# Shaping a minibinder for an Omp19 domain protein

The target, an alkaline proteinase inhibitor/outer membrane lipoprotein Omp19 domain-containing protein from Methylobacteriaceae, or possibly one domain of it: MVATGRSSVVGSWNATDAAGSCKVSLSSTPSLDLYKASAAGCGNKDLAKVSAWDFRDGEVYLYQPGGTVTARLRQAGGGLEGALSKSGAQLSMAR

The starting binder, 82 residues long: GFISESELSPAERRMADRLERAAKRNGMRAYFWYKRVPSGSKIIVYLPDSDEWFLYFNSPDAPNRWRRQDLKTTAEIAAALQ

A model of the two together, with the target as the first chain:
């Protein structure tokens, strides 16, 4: 059964898109109304900018500075799946 | 210019309430400044315990759609408070 709480998605993820693979970390550390996130080694420039995240209605929202949503990810099979908001290209995250 | 909490529009009040609840939920002391400029509303937030500054802003066309900018330099902070 897919986990339903924010704590279940906290941690380090391997993110994959058309530009390759990189690491995205979703922290439980608050950043006022969001939570801290980071991205390392990403080829996609928007994904590389991810600095915060939020969990809403079972989905993960990734944000970059300025408040732009980089991706909205649904829970699927123990991973996270969605599209990069700017390009529409597939983004998946697994651990 | 800077406006008082009693002068907030419904959109500004909703966002201010969301931020106040977030600060309270996370045990954060927070200070707020409210401004209106031709490009929209601004809410500036300072968290003294972590020395972090945020600018929340909207536009007149979509007053309930807020964006956030993390202010990192003295120049950015000064500009937000101008």
């Amino acid at each position: 059964m897919v986990a339903t709480g924010r704590s279940s998605v906290v941690g380090s993820w391997n993110a994959t898109d058309a530009a390759g693979s990189c690491k995205v970390s979703l922290s439980s550390t608050p950043s006022l109304d969001l939570y801290k996130a980071s991205a390392a080694g990403c080829g996609n420039k928007d994904l590389a900018k991810v600095s915060a995240w939020d969990f809403r209605d079972g989905e993960v929202y990734l944000y970059q500075p300025g408040g732009t949503v980089t991706a909205r990810l649904r829970q699927a099979g123990g991973g996270l799946e969605g599209a990069l908001s700017k390009s529409g290209a597939q983004l998946s995250m697994a651990r | 210019g800077f406006i008082s909490e009693s002068e907030l529009s419904p959109a500004e009040r909703r966002m201010a309430d969301r931020l106040e609840r977030a600060a309270k939920r996370n045990g954060m002391r927070a200070y707020f400044w409210y401004k209106r400029v031709p490009s929209g509303s601004k809410i500036i937030v300072y968290l003294p315990d972590s020395d972090e500054w945020f600018l929340y802003f909207n536009s007149p066309d979509a007053p309930n759609r807020w964006r956030r900018q993390d202010l990192k330099t003295t120049a950015e902070i000064a500009a937000a408070l101008q």

The site is mostly loops. The binder's first helix and its second and third strands surround target Leu32 and Asp33, while its fourth strand also meets the target loop around Gly66. All structures and binding changes here are computed predictions, unconfirmed by measurement.

## The fourth strand and first helix

Binder Asp70, on the fourth strand, has no steady target contact. If D70E is the only change, does predicted binding stay the same?

No, it increases, and this candidate becomes the running best. Glu70 only grazes target Ser31, which hardly explains the gain. Shifted packing may contribute: binder Leu47 now meets target Leu32 and binder Phe54 meets target Ser31, though binder Met28 leaves Leu32.

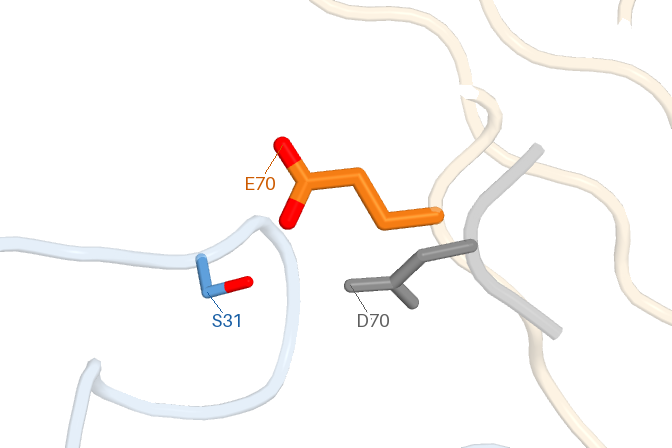
D70E beside target Ser31, with the old side chain gray, the new one orange and the target blue. Here and below, any dashes link polar atoms that lie close in one sampled model; the text follows the consensus of the predictions, so the two can differ.

Neighboring binder Gln69 also lacks a steady contact. Does the Q69V candidate lose or gain affinity?

Neither, by prediction, so the running best stands. Val69 rests against target Gly66 and binder Met28 against target Pro30 and Leu32, while binder Phe54 leaves target Ser31. Added contacts need not mean better binding.

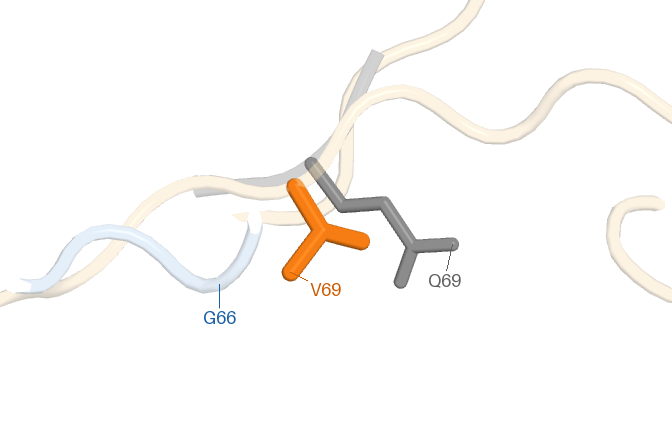
Q69V near target Gly66.

In the first helix, binder Arg18 forms a salt bridge with target Asp33 but lies near the like-charged target Arg56. Binder Ala22 sits against target Leu32 and Asp33. Is R18N/A22R expected to increase affinity?

No change is expected, and neither substitution is kept. Asn18 only brushes Asp33, while Arg22 hydrogen-bonds to that residue's backbone and pairs with target Asp54. The new arginine may make up for the old one.

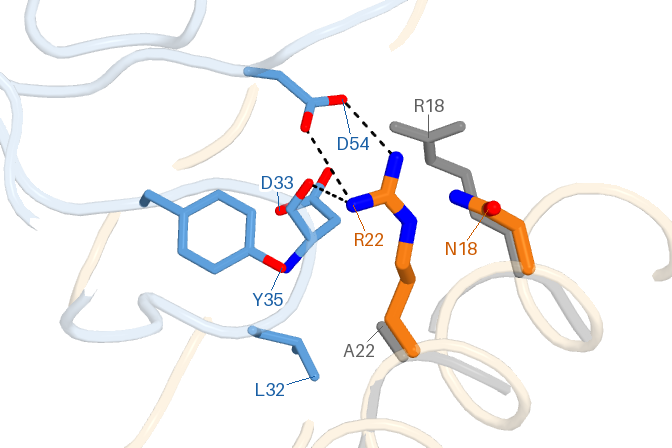
R18N/A22R with target Leu32, Asp33, Tyr35 and Asp54.

Does A22L, replacing that same alanine against target Leu32 and Asp33, hurt or help?

It hurts predicted binding badly and is dropped. No reliable bound arrangement emerges. Size alone seems an incomplete explanation, since arginine is tolerated alongside R18N. Branched leucine may crowd a spot from which flexible arginine can reach outward.

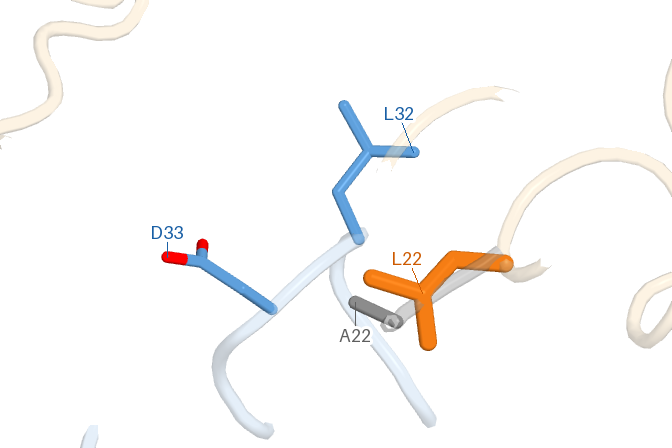
A22L with target Leu32 and Asp33.

## The strands and a nearby loop

Binder Arg68, on the fourth strand, hydrogen-bonds to target Ser31, forms a salt bridge with Asp33 and lies against Leu34. Its backbone pairs with those of target Gly66 and Gly67. Where does R68W stand relative to the running best?

Far behind in predicted binding, so it is discarded. The complex cannot be modelled with confidence. A rigid, neutral ring probably cannot replace arginine's charge and spread of hydrogen bonds.

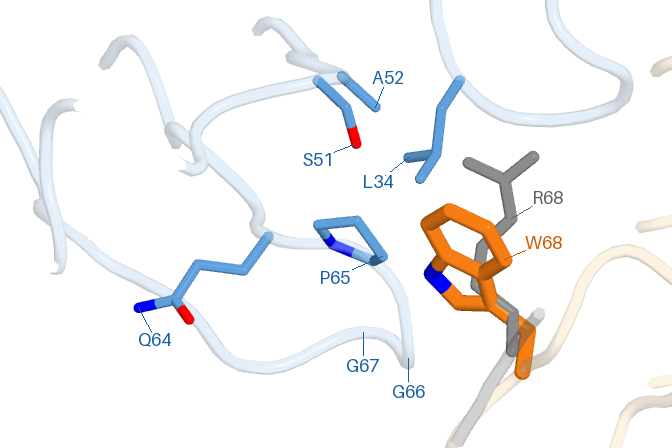
R68W among target Leu34, Ser51, Ala52 and Gln64 through Gly67.

Next door, binder Arg67 hydrogen-bonds to the backbone of target Gly66. Does R67E raise binding?

It doesn't; predicted binding falls, and arginine stays. Glu67 merely skims target Gly66, Gly67 and Thr68. A carboxylate cannot donate a hydrogen bond to a backbone carbonyl, which may explain the loss despite added packing by binder Met28.

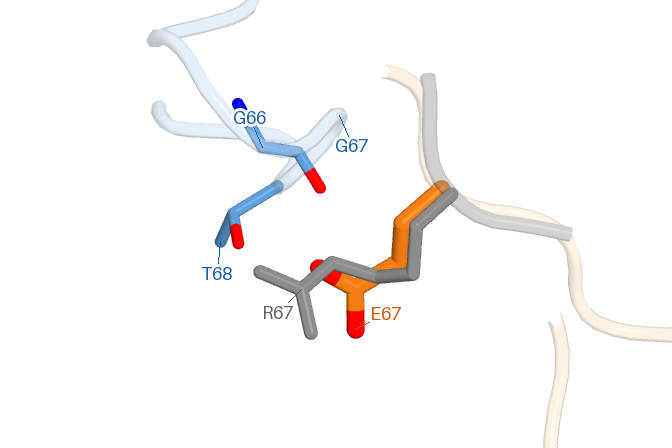
R67E beside target Gly66, Gly67 and Thr68.

Binder Pro60 lies in a loop with no steady target contact. With P60I as the only difference, does binding remain the same?

Yes, it is predicted to stay about the same, and the substitution is not kept. Ile60 makes no lasting contact either, so the position probably matters little to the interface.

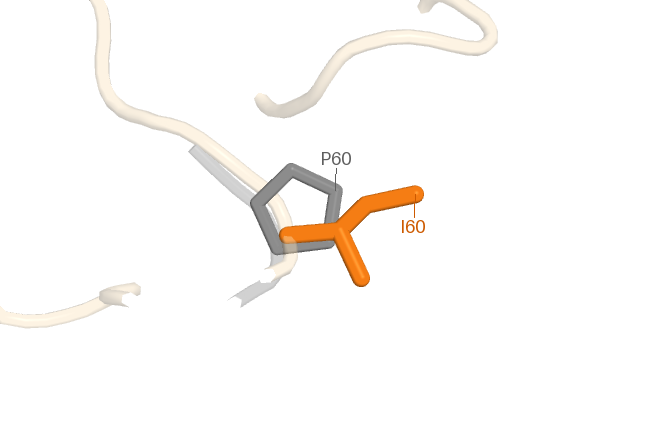
P60I, with no target residue close enough to draw.

Binder Val45, on the second strand, touches target Leu32. Does V45A lose or gain affinity?

Predicted affinity holds about level, and valine stays. Ala45 scarcely reaches Leu32, while binder Met28 picks up target Pro30. The other side chains around Leu32 may cover it well enough.

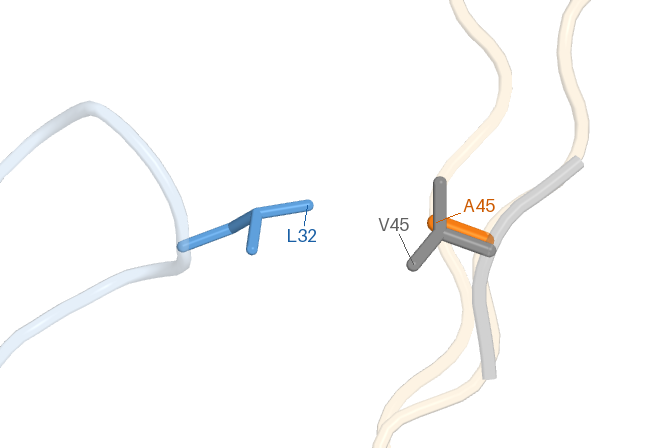
V45A beside target Leu32.

Is R68A, which trims away the binder side chain that engages target Ser31, Asp33 and Leu34, expected to increase affinity?

No, a large decrease is expected, and it is rejected. The binder has no dependable placement. Alanine could still make backbone hydrogen bonds, so the loss points to the arginine side chain itself.

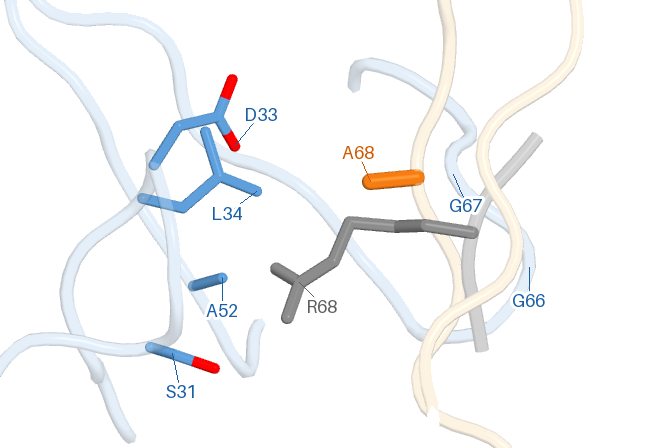
R68A with target Ser31, Asp33, Leu34, Ala52, Gly66 and Gly67.

Binder Phe54, on the third strand, presses against target Ser31 and Leu32. Does F54A hurt or help?

It is predicted to hurt greatly, leaving no trustworthy model of the complex, so phenylalanine stays. Its ring likely supplies a broad hydrophobic wall for Leu32 that a methyl group cannot.

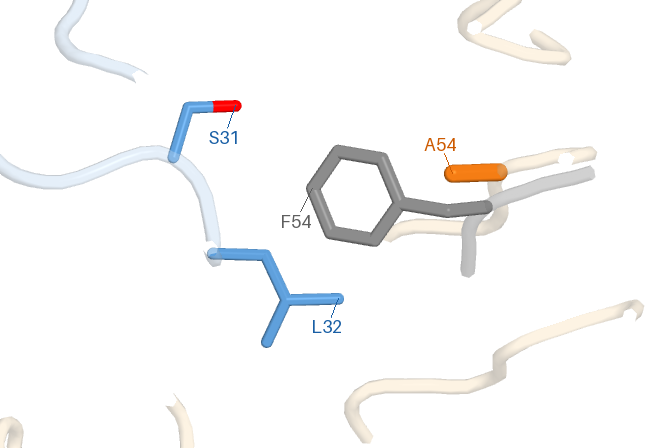
F54A with target Ser31 and Leu32.

Binder Arg68 holds target Ser31, Asp33 and Leu34, while binder Glu70 just reaches Ser31. Where does R68N/E70Q stand against the running best?

Far behind in the prediction, with no convincing bound arrangement, and both are dropped. Their effects cannot be separated, though the other substitutions at position 68 suggest that losing arginine could be enough. Asparagine is polar, but short and uncharged.

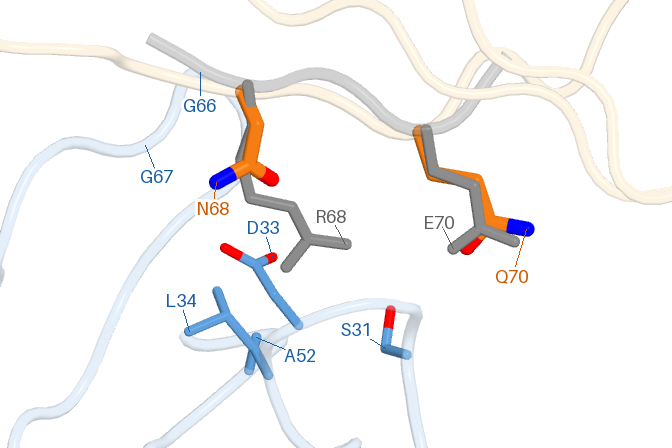
R68N/E70Q with target Ser31, Asp33, Leu34, Ala52, Gly66 and Gly67.

## The loops and the edges of the site

Binder Pro38 and Lys72 sit in loops, neither in steady contact with the target. Does P38R/K72L raise binding?

It does in the prediction, and both join D70E in the running best. Leu72 settles against target Pro65, while Arg38 finds no steady partner. Binder Glu70 gains a hydrogen bond to target Ser51 and binder Met28 meets target Pro30 and Leu32, though binder Arg18 and Phe54 lose some packing. Leucine against the nonpolar proline ring is a plausible cause, but neither substitution is tested alone.

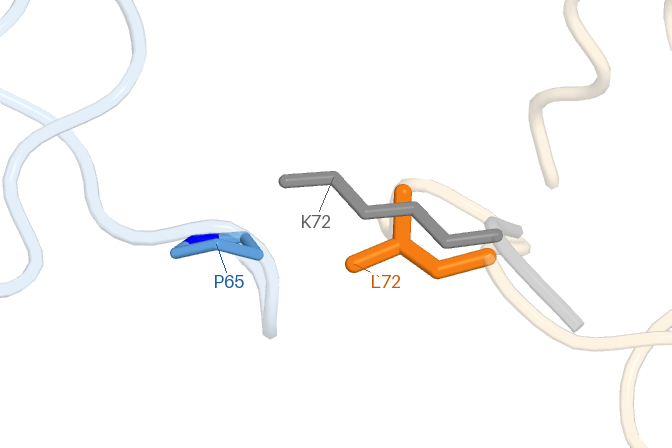
K72L near target Pro65, with the old binder laid onto the new pose.

In this running best, binder Gln69 on the fourth strand touches target Gly66. If Q69V is the only difference, does binding remain the same?

No, predicted binding increases, and Q69V is carried forward. Val69 touches the same glycine, so the contacts do not explain the gain. Valine favors strands and may steady this one in a way that pays off only after P38R/K72L, since the same substitution is neutral without that pair.

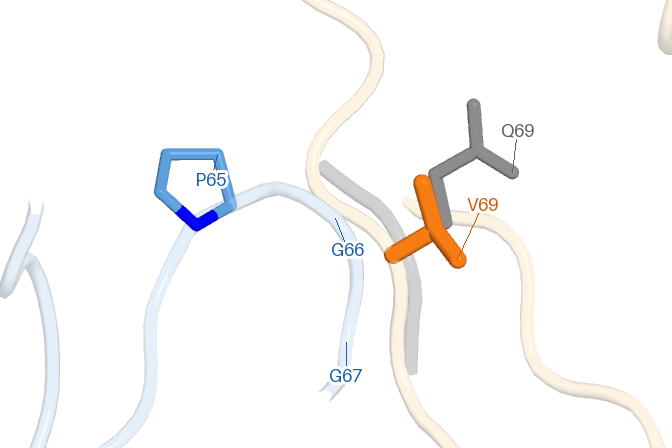
Q69V with target Pro65, Gly66 and Gly67.

Binder Glu52, on the third strand, now forms a salt bridge with target Lys36. Does E52Q lose or gain affinity?

It loses a great deal of predicted affinity and is set aside. Gln52 has no steady contact, and binder Glu70 loses its hydrogen bonds to target Ser51 and Pro65, although binder Arg18 and Arg68 gain contacts. Glutamine has nearly glutamate's shape, so charge is probably what matters.

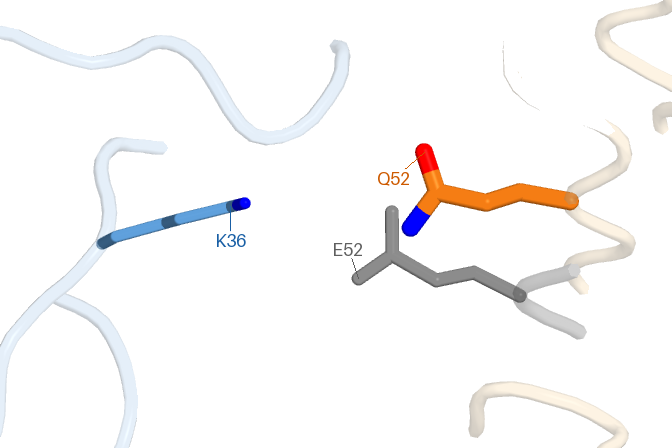
E52Q near target Lys36.

Binder Glu70 hydrogen-bonds to target Ser51 and lies against target Pro65, with which it shares a backbone hydrogen bond. Is E70Y expected to increase affinity?

No, a steep decrease is expected, and glutamate stays. Tyr70 holds no steady contact, and the salt bridge from binder Glu52 to target Lys36 disappears too. The bulky ring may dislodge this whole edge of the interface.

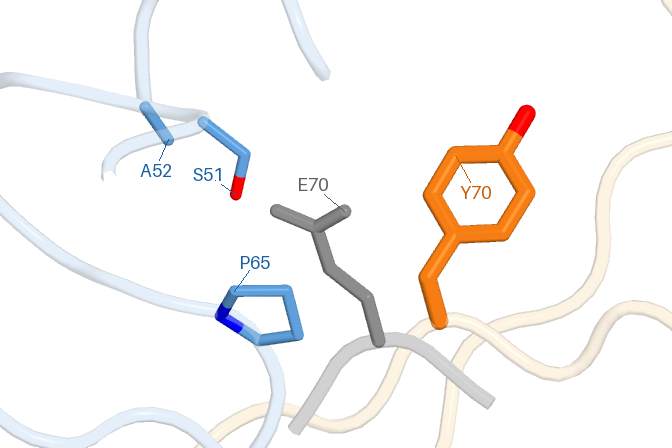
E70Y with target Ser51, Ala52 and Pro65.

Binder Asn26, in the first helix, rests on target Pro30 and hydrogen-bonds to the backbone of target Leu32. Does N26F hurt or help?

It sharply hurts modelled binding and is not kept. Phe26 touches target Pro30 and Tyr35 but cannot make the hydrogen bond, and binder Met28 loses Pro30. The new aromatic contact apparently does not repay those losses.

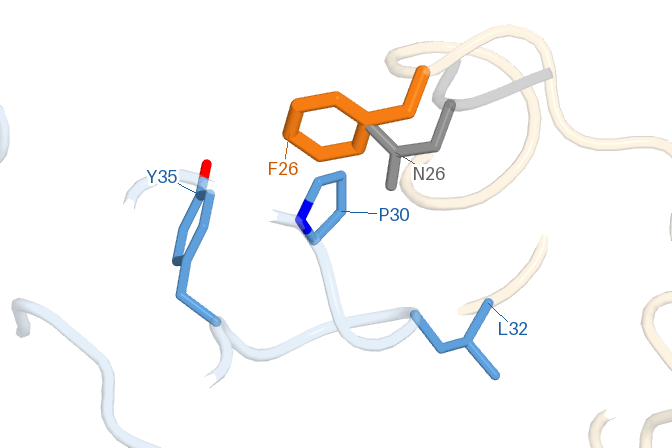
N26F with target Pro30, Leu32 and Tyr35.

## The whole interface

The best design overall carries P38R/Q69V/D70E/K72L. It is predicted to bind far better than the start, and its interface is modelled with confidence.

Its sequence: GFISESELSPAERRMADRLERAAKRNGMRAYFWYKRVRSGSKIIVYLPDSDEWFLYFNSPDAPNRWRRVELLTTAEIAAALQ

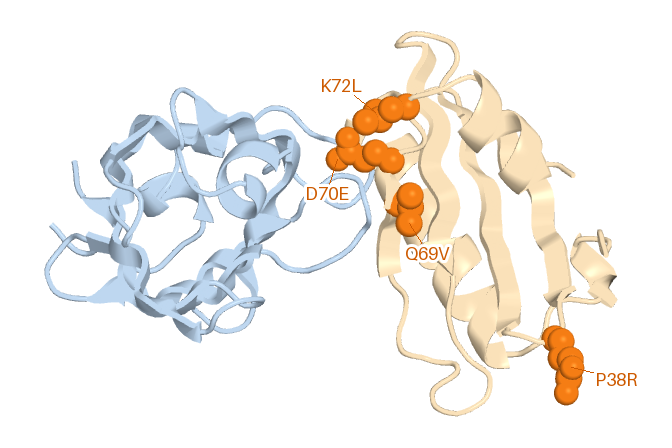
The final complex, with the target pale blue, the binder pale orange and side chains that differ from the start as orange spheres.

The predictions favor a hydrophobic cradle for target Leu32, built from binder Leu19, Ala22, Met28, Val45, Leu47, Phe54 and Tyr56. The large ring at 54 appears important, whereas position 45 tolerates a smaller side chain. Polar binder residues secure the same target loop: Asn26 bonds to its backbone, Arg18 and Tyr56 engage Asp33, and Arg68 holds Ser31 and Leu34.

Along the target loop from Pro65 to Gly67, the favored binder has a hydrogen-bond donor such as arginine at 67, valine at 69 and glutamate at 70, which also reaches target Ser51. Binder Leu72 covers Pro65, though its benefit is seen only together with Arg38. A negative charge at binder position 52 suits target Lys36.

The predictions argue against replacing binder Arg68, shrinking Phe54, reversing the charge at 67 or neutralizing Glu52. They also disfavor leucine at 22 and aromatic rings in place of the hydrogen-bonding side chains at 26 and 70.